The site on this T9SS C-terminal target domain-containing protein posed a two-part chemical problem. Its strands offered backbone groups in need of hydrogen-bond partners, while the side chains along them mixed aromatic and aliphatic patches with carboxylates. A binder had to pair with those strands and match both kinds of surface. All structures and changes in binding described here came from computation, and none was checked by experiment.

Target sequence: MECFFKAGGLGSLNAGGIGIASFTYSYNNWNLVELIVDIDNDAAGLKFNGTSIYTWPWSAGATGNGSLLQLSAIDFFGETDQYQMYVDDFTFTDLLFVSVEDSNEVNVNAPVTYSLDQNYPNPFNPSTKIKYSLPVSGCVSLKVYDILGKEVTMLVNEEKTIGTYELNWNPTNLPSGVYFYRLQAGSFVQTRKMILLK

Starting binder, a 75-residue minibinder: QILRFTAKLEIPKKKKKPPEYASPTYIFRYNKKKRRYELKEVVKRKNPDDAPGAKKRRKDPDAVAGFTVYQDLPN

Folding the sequences together gives this model.
């Protein structure tokens, strides 16, 4: 893949196609880049300043004409000896070896796709578990609606890192009935039905 | 194998001489015994044309900076 920072604060991505995606960046400010590469499942995703930019098959290469399912190097550059890019806090993590800490940290196999799982148990009384997956970091909302489409609660509304998440929901103030839960993360939206039986 | 890379990037509006950590190249190898990629080497340079794989790097005449992830460089 290739990422170019153009004059005027315009960013361009070559990932499975030349100029396949664009974004904006800030001069003289730190911009956060995040790249996920799943070699085994042939998937990659780029996030820039908290925004999911694009996802593509890693084997597509920069042009879309194909490349190897491997990793060799990451090169950060100014286009000439008169232009610079400063790089700080570079990290490299194999997500298959992320450990669970004592707090609310989730043991992750990093997903390559967004997903929203069917709640379990369903029907539920009094509580249920809702599981979802994020292939890139970003703002996430998970909302619950009644059969009239009225929002009854918001379970998640925060920045989340890549991973698979599970929450317990115990609605003490809702009657038995049909409810809908909706995950929204960037352009991904999925809605599922759940049944509360008290 | 799922690999996560993060970095903070700053592109100055004015041309500046690079500090010691400007324009780095991060070189990886696959460790067959551990079945994972490891960071092999960090190369710091002042000239972008001195980077490993610079002959293969696509240039954009409108760009002032960028980064390229190589999949096909020799070990």
């Amino acid at each position: 893949m290739e990422c170019f920072f153009k004059a005027g604060g315009l960013g361009s991505l070559n990932a499975g196609g030349i100029g396949i995606a664009s974004f904006t960046y800030s001069y003289n400010n730190w911009n956060l880049v995040e790249l996920i590469v799943d070699i085994d499942n042939d998937a990659a995703g780029l996030k820039f300043n908290g925004t999911s930019i694009y996802t593509w098959p890693w084997s597509a290469g920069a042009t879309g004409n194909g490349s190897l399912l491997q990793l060799s190097a990451i090169d950060f550059f100014g286009e000439t000896d008169q232009y610079q890019m400063y790089v700080d806090d570079f990290t490299f993590t194999d997500l298959l070896f992320v450990s669970v800490e004592d707090s609310n940290e989730v043991n992750v196999n990093a997903p390559v796709t967004y997903s929203l799982d069917q709640n379990y148990p369903n029907p539920f009384n009094p509580s249920t578990k809702i599981k979802y997956s994020l292939p890139v970091s970003g703002c996430v909302s998970l909302k619950v609606y009644d059969i009239l489409g009225k929002e009854v609660t918001m379970l998640v509304n925060e920045e989340k890192t890549i991973g698979t998440y599970e929450l317990n929901w115990n609605p003490t103030n809702l009657p038995s009935g049909v409810y809908f839960y909706r995950l929204q993360a960037g352009s991904f939206v999925q809605t599922r039905k759940m049944i509360l039986l008290k | 194998q799922i690999l996560r890379f993060t970095a903070k990037l700053e592109i100055p509006k004015k041309k500046k001489k690079p500090p010691e950590y400007a324009s780095p190249t991060y070189i990886f190898r696959y460790n067959k015994k551990k079945r994972r990629y490891e960071l092999k080497e960090v190369v710091k340079r002042k000239n972008p044309d001195d980077a490993p794989g610079a002959k293969k790097r696509r240039k954009d005449p409108d760009a002032v900076a960028g980064f390229t992830v190589y999949q096909d460089l020799p070990n």

Replacements were always in the binder, and the partners named for them belong to the target.

## Step 1: Positions 4 and 6

Arg4→His + Thr6→Lys altered the binder's first strand, where Arg4 formed a salt bridge with target Glu34 and Thr6 hydrogen-bonded to Thr91. Predicted affinity was essentially unchanged, so the starting design stayed. His4 hydrogen-bonded to Glu34, and Lys6 lost the side-chain bond to Thr91. Both kept their backbone pairing, which may have mattered more.

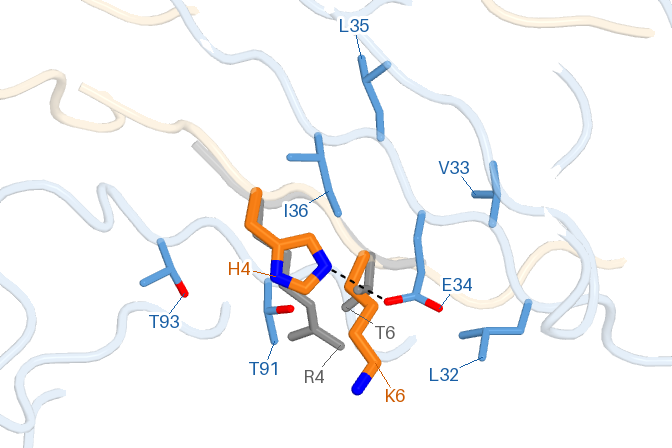
Arg4→His + Thr6→Lys near target Glu34, Ile36 and Thr91, with old side chains gray, new ones orange and target residues blue. Throughout, dashed lines are the polar contacts of just the one model drawn; the text goes by what most predictions agree on, which may be fewer bonds.

## Step 2: Positions 8 and 13

Lys8→His + Lys13→Trp replaced a strand lysine salt-bridged to target Asp89 and a loop lysine resting on Tyr27. The variant ranked about level and was not kept. His8 hydrogen-bonded to Asp89 and Trp13 still met Tyr27, so similar contacts apparently sufficed.

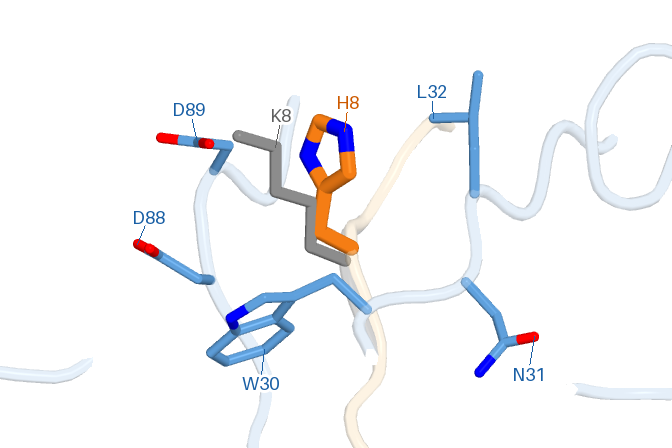
Lys8→His beside target Trp30, Leu32 and Asp89.

## Step 3: Positions 7 and 11

In Ala7→Leu + Ile11→Glu, the strand alanine had touched target Phe90, and the loop isoleucine Phe5, Tyr25, Tyr27 and Met85. Predicted affinity decreased. The pose shifted, with Leu7 pairing with Asn31 instead of Val33, and Glu11 retaining only Tyr27 from that cluster. Added bulk or a charge in a hydrophobic patch could have been responsible.

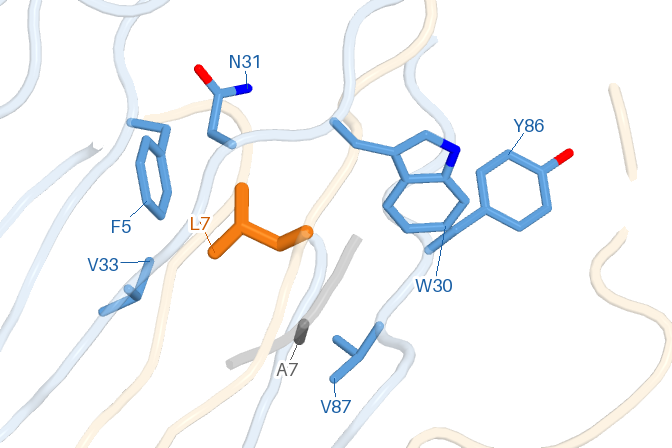
Ala7→Leu near target Phe5, Asn31, Val33 and Val87.

## Step 4: Positions 13 and 22

Lys13→Glu + Ala22→Thr changed the loop residue on target Tyr27 and a second-strand residue on Tyr86. This pair scored above the start and became the best design so far. Glu13 kept the lysine's contacts and Thr22 only grazed Gln84, while binder Pro12 gained packing and a hydrogen bond with Tyr83. That loop adjustment may have helped, as might negative charge in a lysine-rich loop; neither replacement was tested alone.

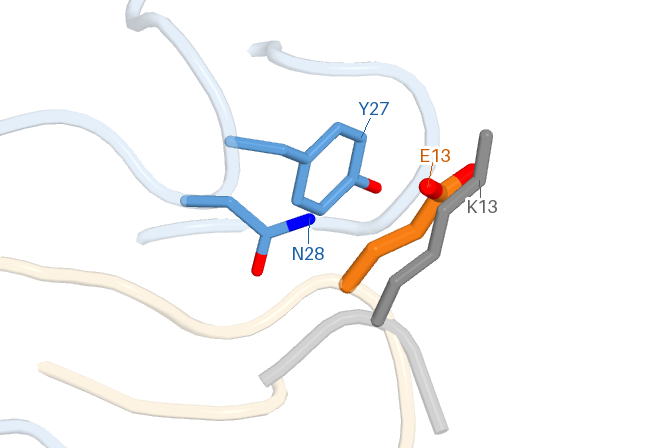
Lys13→Glu beside target Tyr27 and Asn28.

## Step 5: Positions 9 and 25

Leu9→Asn + Thr25→Glu involved two strand residues: Leu9 sat among target Phe5, Val33, Phe76, Met85 and Val87, and Thr25 hydrogen-bonded to Asp75. The design ranked far lower. The pose moved, Asn9 left the pocket, and Glu25 hardly reached Asp75. A polar amide probably suited the oily pocket poorly, and two carboxylates would tend to repel.

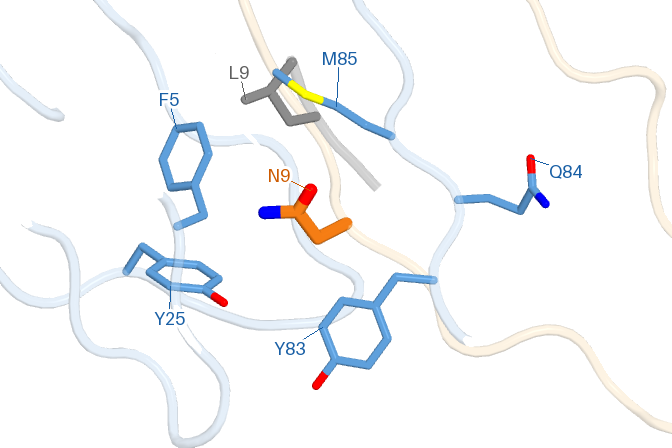
Leu9→Asn near target Phe5, Tyr25 and Met85.

## Step 6: Positions 64 and 65

Val64→Trp + Ala65→Met enlarged two fourth-strand residues, both paired with the backbone of target Phe5 and touching Tyr83. The change was expected to hurt. Trp64 reached Lys6, Ala7 and Tyr27, and Met65 spread across Phe5 and Gln84, but binder Ile11 lost Met85. The larger side chains may have crowded the neighboring loop.

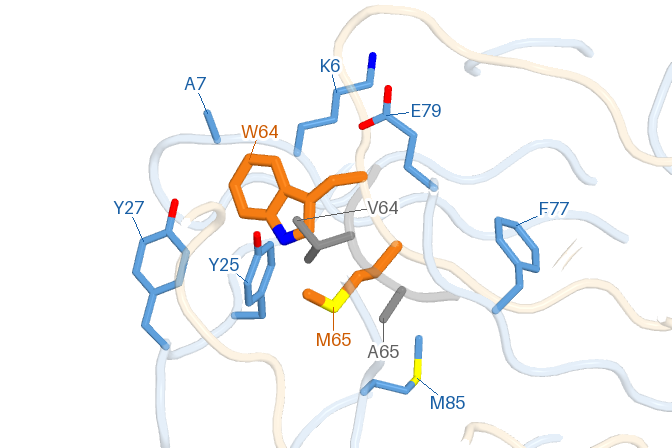
Val64→Trp + Ala65→Met among target Lys6, Tyr27 and Met85.

## Step 7: Positions 34 and 39

Lys34→Pro + Leu39→Asn changed a loop residue that brushed target Phe97 and a third-strand residue lying against Val108 and Ile162. It scored below the best design so far. Neither newcomer held a lasting target contact. Lost hydrophobic packing or a backbone constrained by proline could explain the decline.

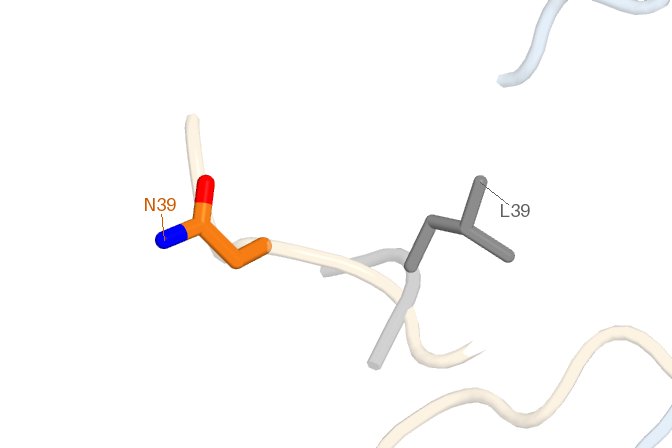
Leu39→Asn, with no target residue near enough to show.

## Step 8: Positions 9 and 41

Leu9→Tyr + Glu41→Arg changed the leucine in the target's Phe5/Val33/Phe76 pocket and a third-strand residue that skimmed Ile162. Predicted affinity fell. Tyr9 kept most pocket contacts and hydrogen-bonded to the Phe77 backbone but lost Val33, while Arg41 found no stable partner. Together with step 5, this suggested a pocket selective for shape as well as hydrophobicity.

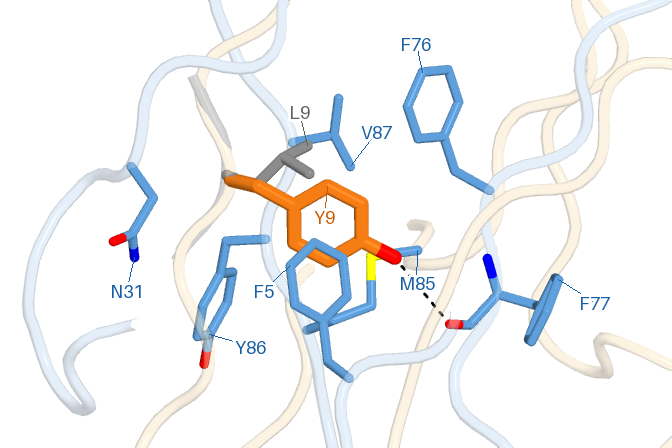
Leu9→Tyr among target Phe5, Phe76, Phe77 and Met85.

## Step 9: Positions 4 and 24

Arg4→Ser + Pro24→Thr replaced the arginine contacting target Glu34, Ile36 and Leu95, and a second-strand proline against Phe76 and Val87. Predicted affinity increased, and this became the best design so far. Both new residues kept only backbone bonds, to Thr93 and Phe76 respectively, while binder Leu3 gained Ile39 and Ala7 gained Phe76. Threonine suits a strand better than proline and may have eased pairing, though the credit could not be divided.

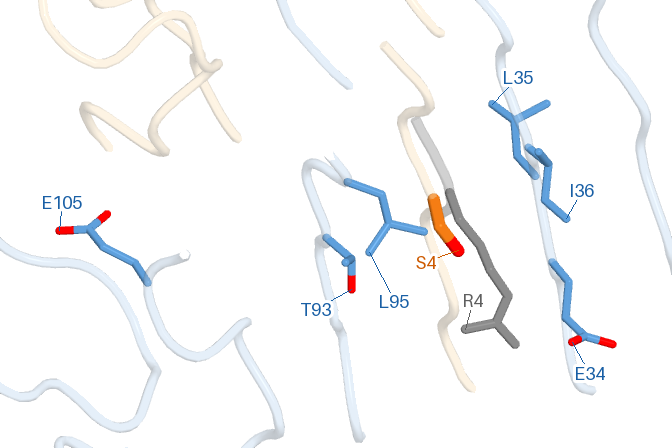
Arg4→Ser near target Glu34, Ile36, Thr93 and Leu95.

## Step 10: Positions 1 and 16

Gln1→Asn + Lys16→Glu shortened the terminal residue, hydrogen-bonded to target Ile39, Asp40 and Asp94, and reversed a loop charge with no regular partner. The ranking barely moved, and the pair was not adopted. Asn1 preserved those bonds and Glu16 stayed free, consistent with little effect.

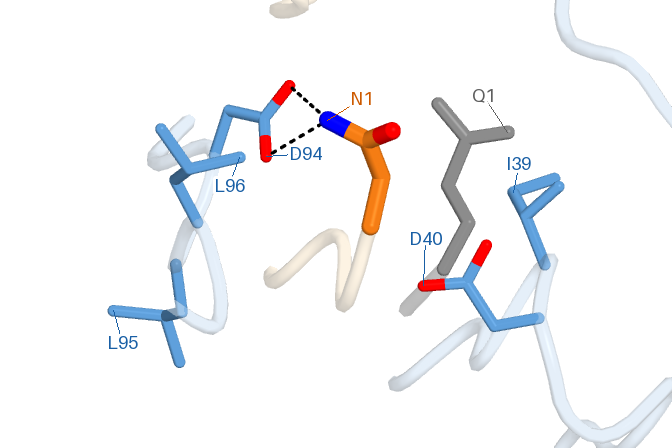
Gln1→Asn beside target Ile39, Asp40 and Asp94.

## Step 11: Positions 1 and 25

Gln1→Asn + Thr25→Val combined the same terminal replacement with a change to the threonine bonded to target Asp75. This variant ranked lower. Val25 touched Asp75 but had no hydroxyl to offer it. Since Asn1 had been tolerated in step 10, valine was the likelier cause, although Asn1 also lost Asp94 here.

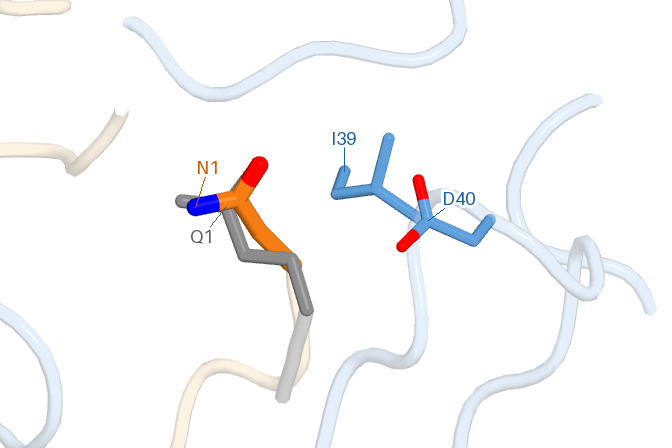
Gln1→Asn near target Ile39 and Asp40.

## Step 12: Positions 58 and 71

Arg58→Lys + Gln71→Asn altered two loop residues, one salt-bridged to target Glu2, the other hydrogen-bonded to the backbones of Trp58 and Leu68. Predicted affinity dropped. Lys58 retained only Ile18, while Asn71 kept everything except a bond to Ser72. The missing salt bridge was a plausible cause, since lysine lacks arginine's reach and broad hydrogen-bonding head.

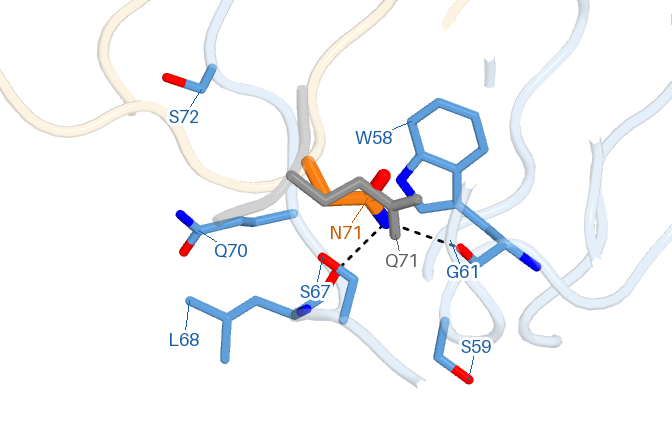
Gln71→Asn near target Trp58, Ser67, Leu68 and Ser72.

## Step 13: Positions 7 and 12

With Ala7→Arg + Pro12→Ile, the outgoing alanine had touched target Phe76 and Phe90, and the loop proline Tyr83 and Tyr86. The result scored below the best design so far. Arg7 lost Phe90, and Ile12 lost both tyrosines. As in step 3, position 7 may have lacked room, and the loop may also have needed proline's rigidity.

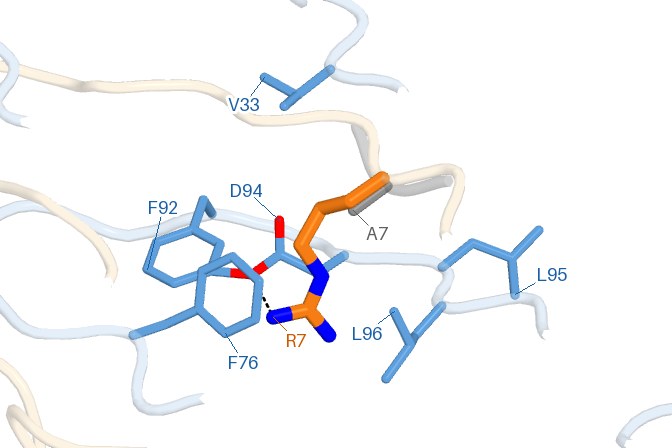
Ala7→Arg near target Val33, Phe76 and Phe92.

## Step 14: Positions 37 and 68

Tyr37→Arg + Thr68→Asn replaced a third-strand ring against target Leu71 and Phe92, and a fourth-strand residue paired with the Asp75 backbone. Predicted affinity decreased sharply. Arg37 turned to Gln70 and lost both hydrophobic packing contacts; Asn68 stayed paired and added Glu2 and Phe77. Losing the ring probably hurt, perhaps compounded by asparagine's weaker preference for strands.

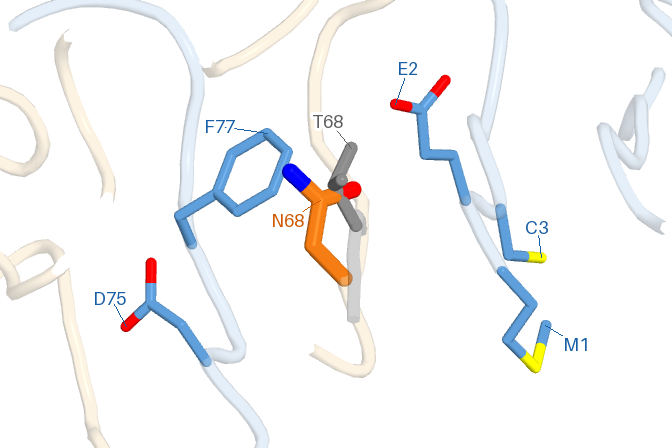
Thr68→Asn near target Glu2, Asp75 and Phe77.

## Step 15: Positions 23 and 60

Ser23→Gln + Asp60→Leu changed a strand serine hydrogen-bonded to target Asp75 and a loop aspartate salt-bridged to Lys6. The pair was expected to weaken binding. Gln23 kept its bond, whereas Leu60 merely rested against Phe4 and Lys6. The lost charge pairing seemed the likelier reason.

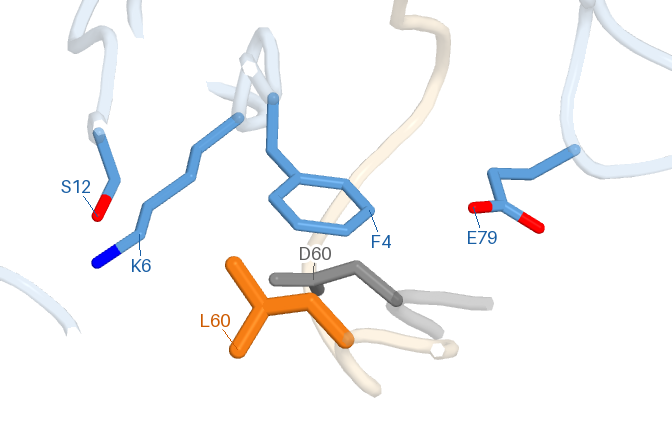
Asp60→Leu beside target Phe4 and Lys6.

## Step 16: Positions 37 and 39

Tyr37→Arg + Leu39→Gln changed third-strand residues lying on target Leu71 and Phe92, and on Val108, respectively. The design ranked lower. Arg37 kept Phe92 this time but again lost Leu71, and Gln39 traded Val108 for Phe90. With steps 7 and 14, this suggested that polar replacements suited this face poorly.

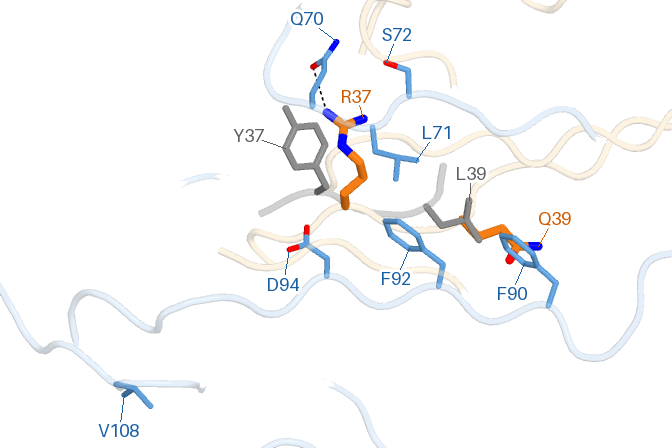
Tyr37→Arg + Leu39→Gln near target Leu71, Phe90, Phe92 and Val108.

## Step 17: Positions 26 and 57

Tyr26→Ile + Arg57→Leu replaced a second-strand ring spanning target Phe76 and Phe90, and a loop arginine that lay on Phe77 and salt-bridged Glu79. Predicted affinity declined. Ile26 no longer reached Phe76, and Leu57 lost both partners. Either the smaller packing surface or the missing charge could account for it.

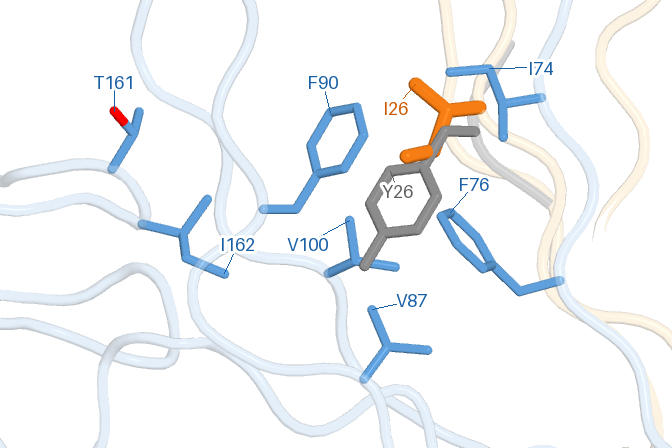
Tyr26→Ile near target Ile74, Phe76 and Phe90.

## Step 18: Positions 3 and 48

Leu3→Met + Pro48→Met changed a first-strand residue against target Ile39, Leu71, Phe92 and Asp94, and a loop proline on Thr80 and Asp81. It scored below the best design so far. Met3 kept the hydrophobic contacts, and Met48 moved to Phe77 and Glu79. These contacts gave no clear explanation, though added flexibility may have contributed.

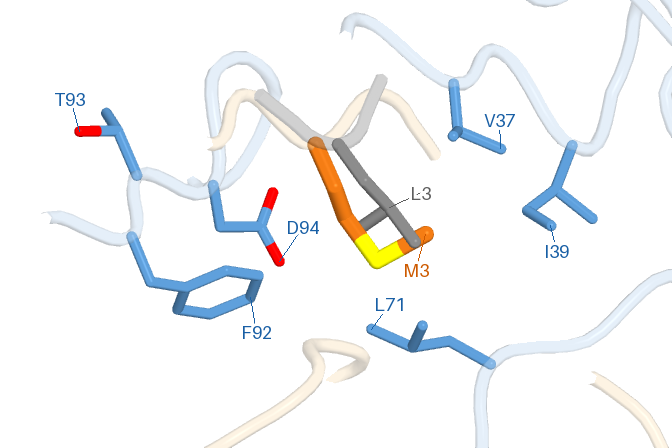
Leu3→Met among target Val37, Ile39, Leu71 and Phe92.

## What the target asked of a binder

The best design overall came from step 9 and carried Arg4→Ser + Lys13→Glu + Ala22→Thr + Pro24→Thr. It ranked far above the start, with a confidently predicted interface.

Final binder: QILSFTAKLEIPEKKKKPPEYTSTTYIFRYNKKKRRYELKEVVKRKNPDDAPGAKKRRKDPDAVAGFTVYQDLPN

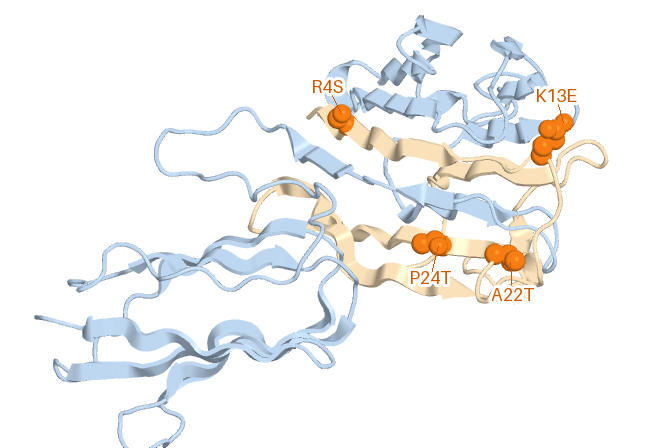
The final complex, with the target pale blue, the binder pale orange and side chains differing from the start as orange spheres.

The predictions favored extensive backbone pairing through the binder's first, second and fourth strands, backed by well-fitted hydrophobic side chains. Because replacements came in pairs, preferences at single positions remained inferences. Binder Leu9 suited the pocket around target Phe5, Val33 and Phe76, with Ile11 nearby. Binder Leu3, Tyr26 and Tyr37 covered the target's Leu71/Phe76/Phe90/Phe92 surface, and Leu39 met Val108. Binder Phe5, Phe28 and Phe67 also packed broadly but were never varied.

Among polar contacts, the predictions favored a hydroxyl at binder position 25 for target Asp75, arginines at 57 and 58 for target Glu79 and Glu2, and aspartate at 60 for target Lys6. Binder positions 1, 4, 6, 8, 13 and 16 tolerated change, and threonines at 22 and 24 accompanied the gains. The changes to avoid, on this computed evidence, were extra bulk at binder positions 7, 64 and 65, polar residues in hydrophobic patches, and disturbance of binder Pro12, whose contact with target Tyr83 weakened or vanished in many lower-ranked variants.